Student: The target is the bacterial RNA-binding protein KhpA: MVELVEYIAKNLVENPQKVEITSVKEKDELRITLRVEQNDMGKVIGKQGKIAKAIRSILKAVSLKENIKVNLEIEEIK

The starting antibody Fv, numbered sequentially along each chain, is: VH: QVQLQQSGAELMKPGASVKISCKATGYPFPINFLAWVKQRPGHGLEWIGEILPLVSQGNYNEKFKGKATFTADTSSNTAYMQLSSLTSEDSAVYYCARKSLSSIAYDYWGQGTTLTVSS VL: DIQMTQTTSSLSASLGDRVTISCRASQDIDDDLNWYQQKPDGTVKLLIYYADELESGVPSRFSGSGSGTDYSLTISNLEQEDIATYFCQQDDDDTITFGGGTKLEIK

Here is the predicted structure of the unmutated complex.
């Protein structure tokens, strides 16, 4: 799951070297935090959040097959 | 370079079933939604639905539930659409199309597959 | 479902002309509007996405505009290769729908 998010993000951003991903498993939920630099926030969120919604749709489809809840947070690298 | 290569034309009788294929090359096939679109003269373009090949998860237009079934084989990078209980109204050109991860639009289309259903 | 209406089904123009093809949605679609070109041989290409974003490799003589329910595709300086049918498509709903198409012919 984390590798999938990394792959998608690196295909969308201009600076793939600044893509950071962390995850925490809480019971039956995997919480993934994707961090990109400020200049790339728009490329992973998109207008009206459309790209972020598409990424979450992919993760939801995979989470159903793997029978695990997945939550994606998108943040700027500090 | 991205390519979607569809199977050839089909001539079928009413009541039969047919399976149309779409072989993808040049991109990560499992993680891009792939859509199926129907085109009849006078009816324009109709979205049948889409599949996420990684998990074979299909999202169907309600009009085509029970008519169309999507599958995908990630080992061969090939998507399939089966049409059941064929009638003359199923005669059309059918396209597969890839949804872009960056534009969320159908940026690559197959060449089309002509289906003719006649008695 | 969101209905997409292209009132003009066919359009005739001269080489070098500027033409505008209109598309109307039955409700506000928040710029979730794409334009496609279908050549006479059946080949389909994406031209414009998200109402006004030009797809890579598409000539700059193509442009999109509009918002809300009303959208347009403009082709400036028409060329022979622009003979095609143009479709709009919305992606604001769970069910994707297309306009009826506008066939462009060049005299």
């Amino acid at each position: 799951m984390v590798e999938l998010v990394e792959y998608i993000a690196k295909n969308l951003v201009e600076n793939p070297q600044k893509v950071e991903i962390t995850s925490v498993k809480e019971k039956d939920e995997l919480r993934i935090t994707l961090r990109v630099e400020q200049n790339d926030m728009g490329k992973v969120i998109g207008k009206q959040g459309k790209i972020a919604k598409a990424i979450r749709s992919i993760l939801k489809a995979v989470s159903l097959k793997e029978n695990i809840k997945v939550n994606l947070e998108i943040e700027e690298i500090k | 370079q991205v390519q979607l290569q569809q199977s050839g034309a089909e001539l079928m009788k009413p009541g039969a079933s047919v399976k149309i294929s779409c072989k993808a090359t040049g991109y990560p096939f499992p993680i891009n939604f792939l859509a199926w679109v129907k085109q009849r003269p006078g009816h324009g373009l109709e979205w049948i639905g889409e599949i996420l090949p990684l998990v074979s998860q299909g999202n169907y237009n309600e009009k085509f539930k029970g008519k169309a079934t999507f599958t995908a084989d990630t080992s061969s990078n090939t998507a399939y659409m089966q049409l059941s209980s064929l009638t003359s109204e199923d005669s059309a050109v059918y396209y597969c199309a890839r949804k872009s991860l960056s534009s969320i639009a159908y940026d690559y289309w197959g060449q089309g597959t002509t289906l003719t259903v006649s008695s | 479902d969101i209905q997409m209406t292209q009132t003009t089904s066919s359009l005739s123009a001269s080489l070098g002309d500027r033409v505008t093809i209109s598309c109307r949605a039955s409700q506000d679609i928040d710029d979730d509007l794409n334009w496609y070109q279908q050549k006479p041989d059946g080949t389909v290409k994406l031209l414009i996405y998200y109402a006004d974003e030009l797809e890579s490799g598409v000539p700059s003589r193509f442009s999109g505009s509009g918002s809300g329910t009303d959208y347009s595709l403009t082709i400036s300086n028409l060329e022979q290769e622009d003979i095609a049918t143009y479709f709009c498509q919305q992606d604001d709903d769970d069910t994707i729908t297309f306009g009826g198409g506008t066939k462009l012919e060049i005299k």

Tutor: All structures and binding effects here are computed predictions, not measurements.

Student: Would VH p.Pro28Lys help or hurt the interaction with the target?

Tutor: Hurt, by the prediction. VH Pro28, in CDR-H1, rests against the target's helical Tyr7. Lysine keeps that contact and adds a hydrogen bond, so the contacts don't explain the loss. Trading a rigid ring for a long, charged chain may cost more than the bond returns.

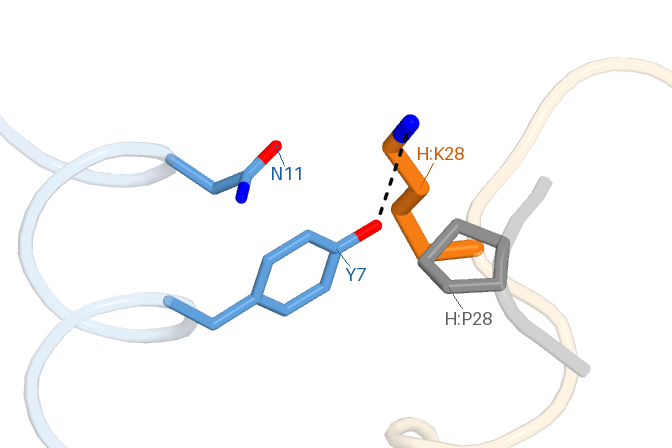
VH p.Pro28Lys beside target Tyr7 and Asn11, with the old side chain gray, the new one orange and target residues blue. Only one of the repeated predictions is pictured each time, with dashes for its possible hydrogen bonds; only those that persist from model to model count as bonds in the text.

Student: Does VH p.Val55Ala/VL p.Tyr50Gln damage the interface?

Tutor: No, predicted binding holds. In CDR-H2, the smaller alanine keeps target Ala61 and Val62 but no longer reaches Lys65. In CDR-L2, glutamine still lies against target Lys47, adding a backbone hydrogen bond there and contact with Lys50, while VL Glu53 loses its salt bridge to target Lys47. Gains and losses may cancel, and neither edit is kept.

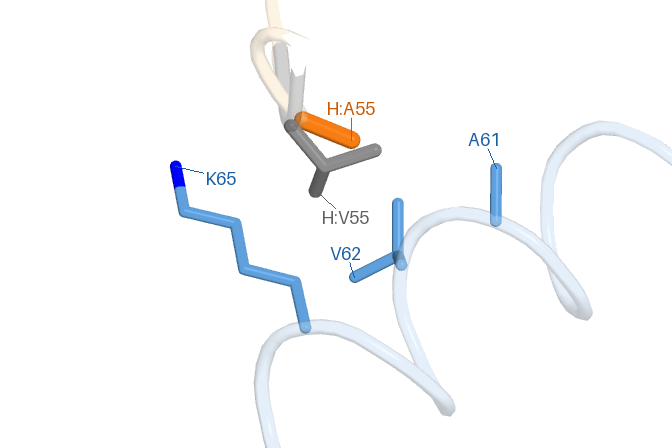
VH p.Val55Ala with target Ala61, Val62 and Lys65.

Student: Can VH p.Ile104Leu/VL p.Tyr50Asn out-bind the best design so far?

Tutor: No, it is predicted to tie. In CDR-H3, leucine covers target Lys50, Ile51 and Ala54 as its isomer did, and asparagine inherits tyrosine's contact with target Lys47. VL Asp30 gains a backbone hydrogen bond with target Lys50, but VL Glu53 again loses its salt bridge. The starting design stays.

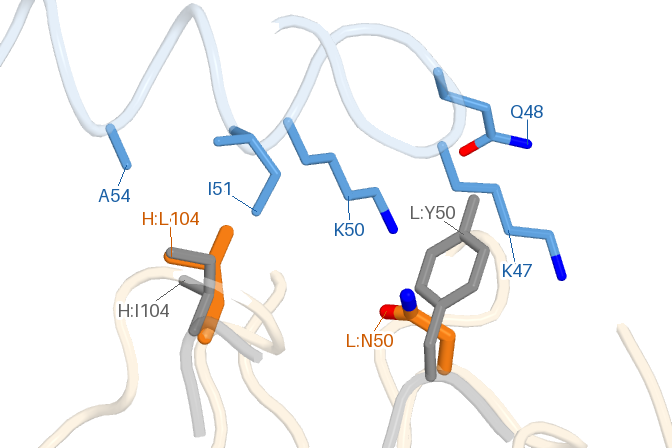
VH p.Ile104Leu/VL p.Tyr50Asn with target Lys47, Gln48, Lys50, Ile51 and Ala54.

Student: Does VH p.Pro28Phe/VL p.Asp91Tyr improve or worsen binding?

Tutor: Neither; it looks neutral in the prediction. Phenylalanine takes proline's place against target Tyr7, and VH Phe33 gains contact with target Ile58. In CDR-L3, Asp91 only grazes target Lys50, and tyrosine finds no lasting partner. The extra rings seem to add little, and both are dropped.

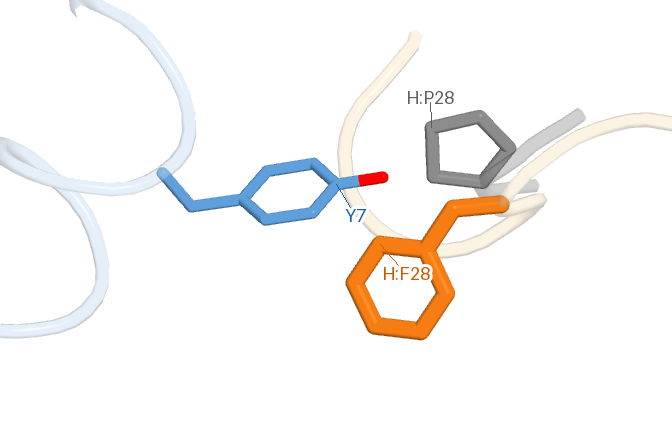
VH p.Pro28Phe with target Tyr7.

Student: Does the VL p.Tyr50Ile variant hold the target more tightly?

Tutor: Seemingly yes, as modelled. Tyrosine lies against target Lys47, whereas isoleucine reaches both Lys47 and Lys50. A lysine's charged tip sits on a hydrocarbon stem, which can suit a compact nonpolar neighbor. Elsewhere, VL Asp30 gains a backbone hydrogen bond with target Lys50, VL Asp31 hydrogen-bonds to target Gln48, and VH Phe33 meets target Ile58, suggesting a better overall fit. This becomes the best design so far.

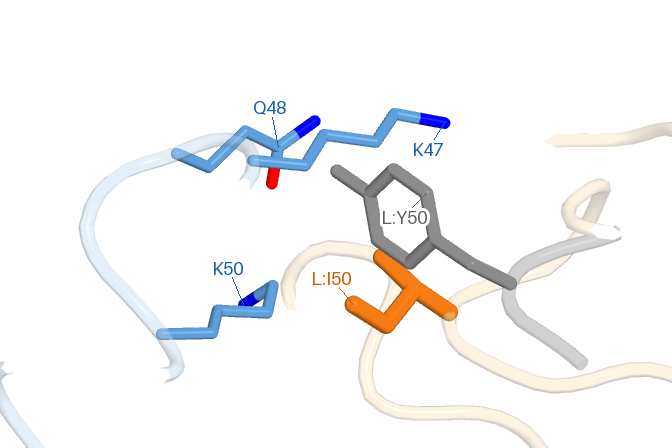
VL p.Tyr50Ile with target Lys47, Gln48 and Lys50.

Student: How does VH p.Phe33Leu compare with the best design so far in affinity?

Tutor: Its predicted affinity falls short. The CDR-H1 phenylalanine presses against Ile58 on a target helix, while leucine hardly reaches it. Both are hydrophobic, so the ring's size and shape probably matter. VH Phe33 stays.

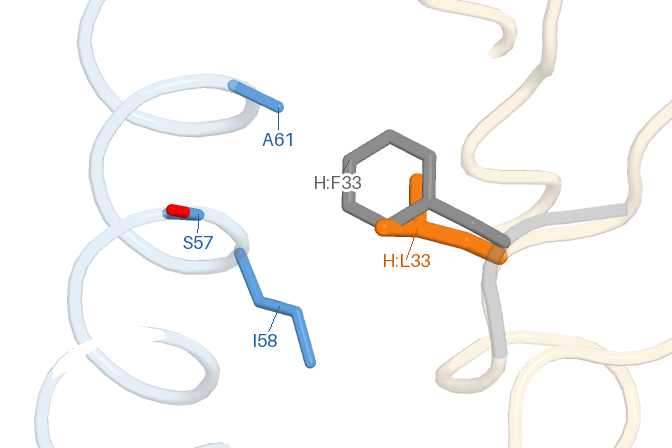
VH p.Phe33Leu with target Ser57, Ile58 and Ala61.

Student: Would VH p.Phe33Ile/VH p.Val55Ile help or hurt?

Tutor: It is expected to hurt. VH Ile33 has no stable hold on the target. VH Ile55 keeps target Val62 and Lys65, adding Ala61 and a backbone hydrogen bond with Lys65, but VH Leu52 loses target Ile58 and VH Gln57 loses target Ala61. Given the previous round, the missing ring is the likelier cause, though this pair cannot settle it.

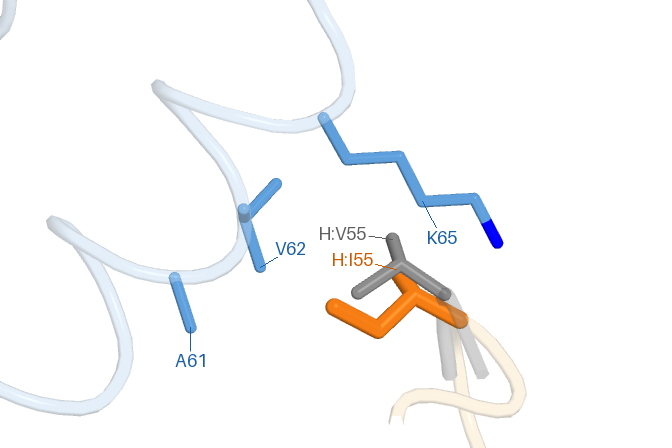
VH p.Val55Ile with target Ala61, Val62 and Lys65.

Student: Does VH p.Leu54Ile/VL p.Ile50Leu damage the interface?

Tutor: Yes, predicted binding suffers. VH Leu54 in CDR-H2 sits against target Leu4, whereas isoleucine only brushes Leu4 and Val62. The new VL Leu50 keeps target Lys50 but lets go of Lys47. Each edit merely moves a branch, so shape seems to count, although we cannot apportion the loss.

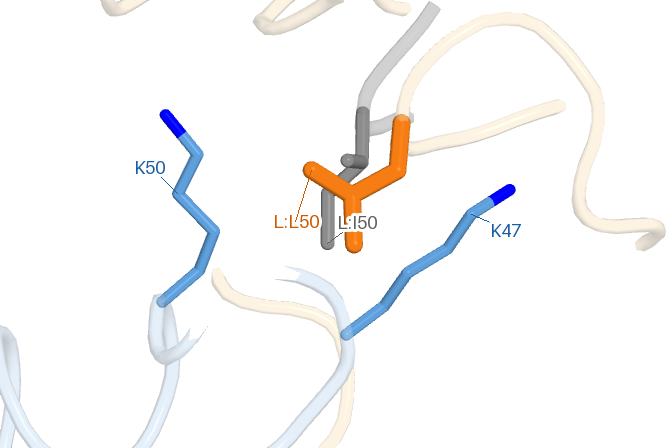
VL p.Ile50Leu with target Lys47 and Lys50.

Student: Can VH p.Pro28Asn/VH p.Ile104Pro out-bind the best design so far?

Tutor: Yes, the prediction says it can. Asparagine keeps the contact with target Tyr7 and adds a hydrogen bond, as lysine did, but with a short, neutral side chain. Proline keeps target Lys50 and Ala54, gives up Ile51, and may stiffen CDR-H3. VH Phe33 also gains target Ala61, and VL Asp91 a backbone hydrogen bond with target Lys53. Either edit could be responsible, and both carry forward.

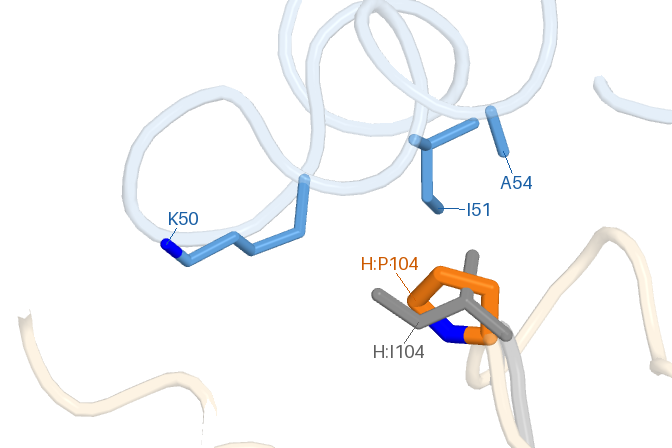
VH p.Ile104Pro with target Lys50, Ile51 and Ala54.

Student: Does VH p.Leu52Phe/VL p.Ile50Arg improve or worsen binding?

Tutor: It worsens predicted binding. In CDR-H2, phenylalanine keeps target Ile58 and trades Ala61 for Ile8. Arginine hydrogen-bonds to target Gln48, but loses Lys50 and puts positive charge beside Lys47. The binder shifts: VH Asn28 leaves its seat against target Tyr7 and bonds to Asn11, and VH Phe33 loses target Ser57 and Ala61. Added bulk, charge repulsion or both could be to blame.

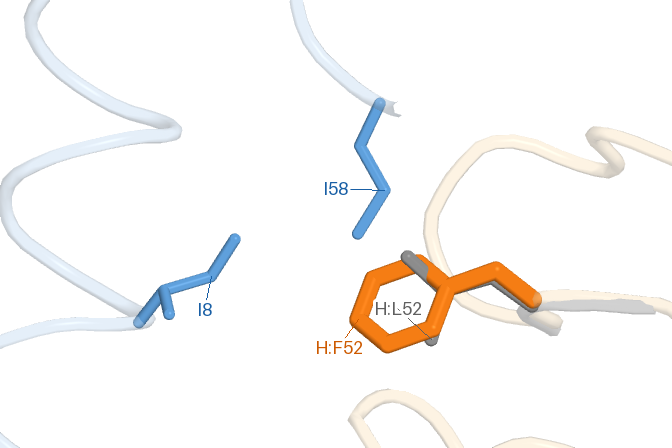
VH p.Leu52Phe with target Ile8 and Ile58, the old binder overlaid on the new pose.

Student: Does VH p.Gly58Ala/VL p.Asp92Tyr hold the target more tightly?

Tutor: Seemingly not; its modelled grip stays similar. Neither glycine nor alanine at this CDR-H2 position engages the target consistently, and both aspartate and tyrosine in CDR-L3 only skim target Lys53. These look like peripheral positions, and neither edit is kept.

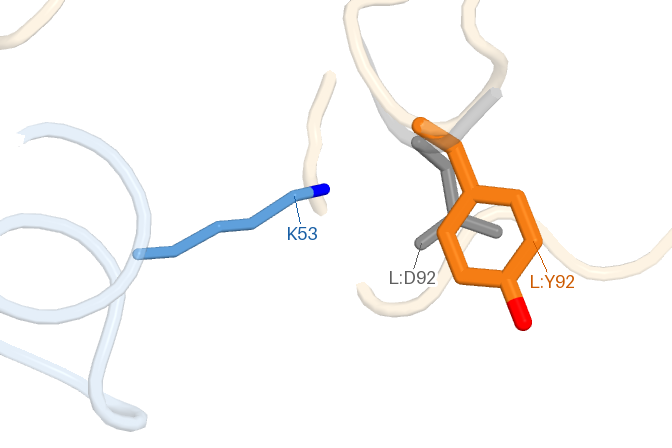
VL p.Asp92Tyr with target Lys53.

Student: How does VH p.Leu101Val/VL p.Asp31Tyr compare with the best design so far?

Tutor: It is predicted to outperform it. In CDR-H3, valine contacts target Leu12 where leucine contacted Ile58, and VH Pro104 loses target Ala54. In CDR-L1, tyrosine gives up aspartate's hydrogen bond to Gln48 on a target loop but still lies against it. The contacts don't clearly explain the gain; perhaps the new nonpolar surfaces fit better. Both edits carry forward.

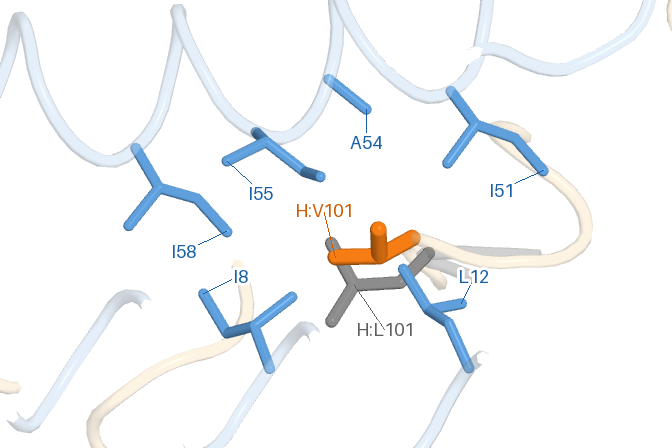
VH p.Leu101Val with target Ile8, Leu12, Ile51, Ala54, Ile55 and Ile58.

Student: Would VH p.Gln57Glu/VL p.Tyr31Asp help or hurt?

Tutor: Hurt, according to the prediction. In CDR-H2, glutamate keeps target Ala61 and reaches Lys65, without forming a salt bridge. Aspartate restores the hydrogen bond to target Gln48, while VL Asp92 loses a salt bridge that it makes with target Lys53 in the best design so far. Charged groups are costly to pull out of water, which may matter here, but neither edit is isolated.

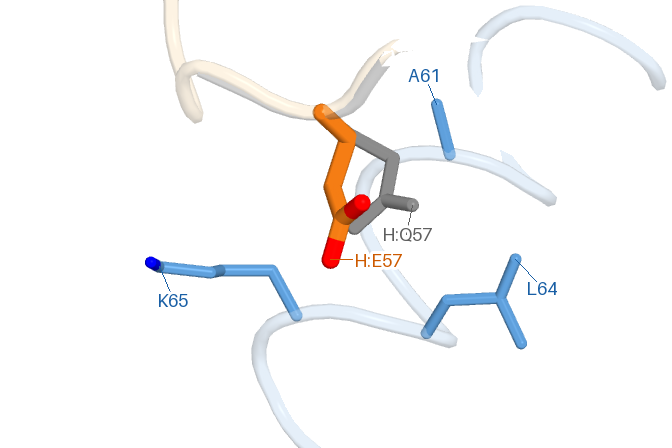
VH p.Gln57Glu with target Ala61, Leu64 and Lys65.

Student: Does VL p.Asp92Tyr/VL p.Asp93Ser damage the interface?

Tutor: No, binding is expected to hold. Tyrosine replaces the salt bridge to target Lys53 with a glancing touch, and VL position 93 stays unengaged either way. That bridge therefore seems dispensable, which makes it a weak explanation for the previous round. The best design so far is unchanged.

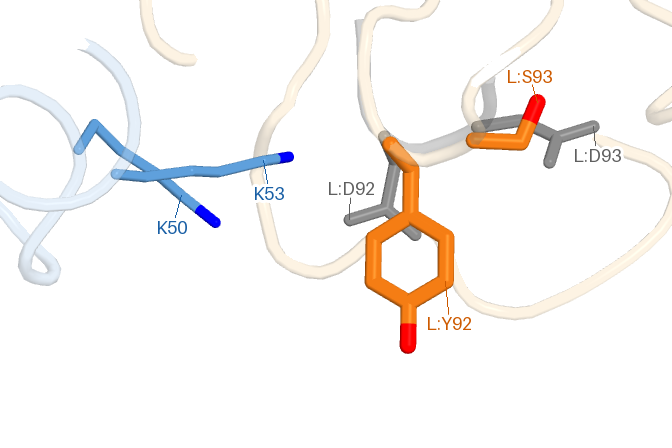
VL p.Asp92Tyr/VL p.Asp93Ser with target Lys50 and Lys53.

Student: Can VH p.Asn28Tyr/VH p.Val55Tyr out-bind the best design so far?

Tutor: No, it falls far short in the prediction. VH Tyr28 still touches target Tyr7 but lacks asparagine's hydrogen bond. VH Tyr55 meets target Val62 and Lys65 as valine does, and VL Ile50 slips from target Lys47 to Gln48. These changes seem modest for so large a loss. A ring at VH 28 was tolerated in an earlier pair, so crowding at VH 55 is plausible, though unproven.

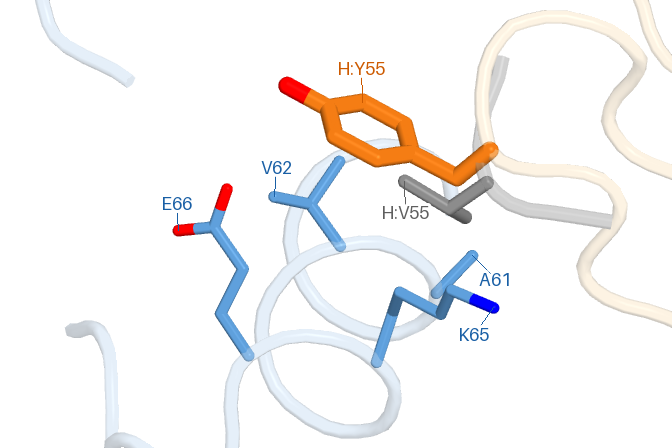
VH p.Val55Tyr with target Ala61, Val62, Lys65 and Glu66.

Student: Does VL p.Asp30Thr/VL p.Glu53Tyr improve or worsen binding?

Tutor: It greatly worsens predicted binding. In CDR-L1, threonine keeps the backbone hydrogen bond with target Lys50, but an ordinary hydrogen bond replaces the salt bridge. In CDR-L2, tyrosine touches target Lys47 without pairing with its charge. VL Asp92 also loses its bridge to target Lys53. VL Glu53's bridge vanished in earlier ties, so the cause may be VL Asp30's loss or the removal of both acids together.

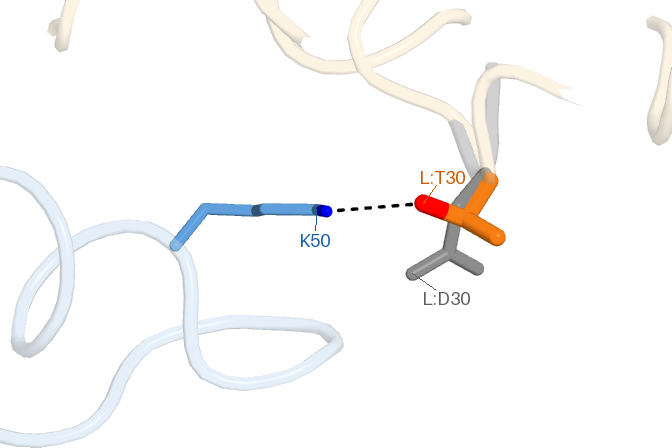
VL p.Asp30Thr with target Lys50.

Student: Does VH p.Asn32Leu hold the target more tightly?

Tutor: Seemingly yes, by the prediction. The CDR-H1 asparagine has no consistent target contact, and leucine just brushes target Ile58. So light a touch hardly explains the gain; leucine may also support the loop beside VH Phe33. The edit is kept.

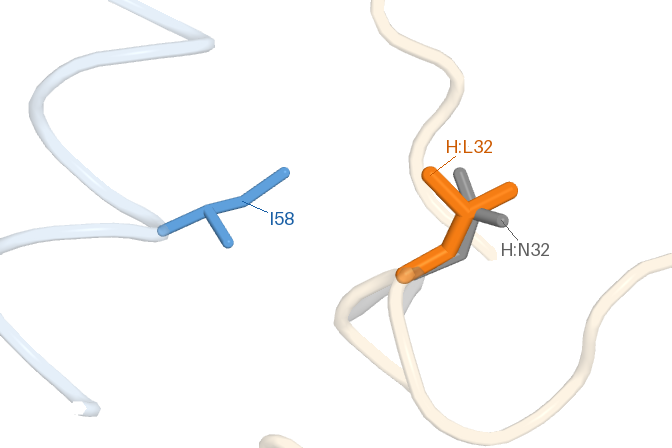
VH p.Asn32Leu with target Ile58.

Student: Which design comes out best overall?

Tutor: That one, with a confidently modelled interface and far better predicted binding than the start. It carries VH p.Pro28Asn/p.Asn32Leu/p.Leu101Val/p.Ile104Pro and VL p.Asp31Tyr/p.Tyr50Ile.

Its sequence is: VH: QVQLQQSGAELMKPGASVKISCKATGYNFPILFLAWVKQRPGHGLEWIGEILPLVSQGNYNEKFKGKATFTADTSSNTAYMQLSSLTSEDSAVYYCARKSVSSPAYDYWGQGTTLTVSS VL: DIQMTQTTSSLSASLGDRVTISCRASQDIDYDLNWYQQKPDGTVKLLIYIADELESGVPSRFSGSGSGTDYSLTISNLEQEDIATYFCQQDDDDTITFGGGTKLEIK

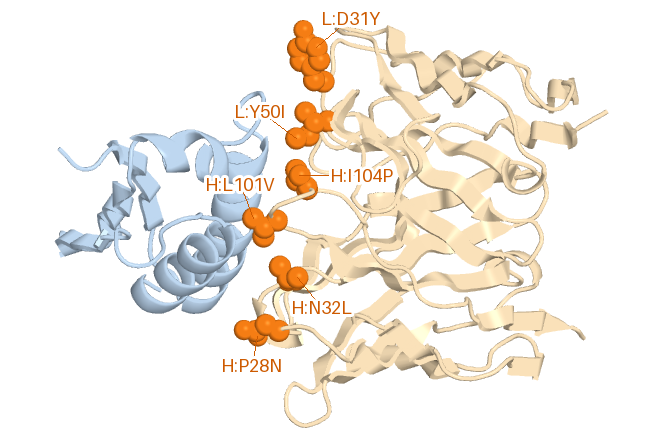
The whole final complex, with the target pale blue, the binder pale orange and side chains that differ from the start as orange spheres.

Student: What does this target want from a binder?

Tutor: The predictions favor a closely fitted, mostly nonpolar VH surface against the target's helices. VH Phe33 supplies a ring over target Ser57, Ile58 and Ala61, with leucine favored next door at VH 32. Aliphatic VH Ile31, Leu52, Leu54, Val55 and Val101 cover target Leu4, Tyr7, Leu12, Ile58, Ala61 and Val62. Short, neutral VH Asn28 hydrogen-bonds to target Tyr7, and VH Pro104 meets target Lys50, though those two are supported only as a pair, as are VH Val101 and VL Tyr31.

On VL, they favor acids facing the target's lysines: Asp30 and Asp32 for target Lys50, Asp32 also for target Lys53, and Asp52 and Glu53 for target Lys47. VL Ile50 adds compact nonpolar contact with target Lys47 and Lys50, and VL Tyr31 covers target Gln48, while VL 92 and 93 seem tolerant.

They disfavor lysine at VH 28, a smaller side chain at VH 33, and removing the acids at VL 30 and 53 together. Bulky rings at VH 52 or 55 and positive charge at VL 50 are also suspect, though each appears only alongside another edit.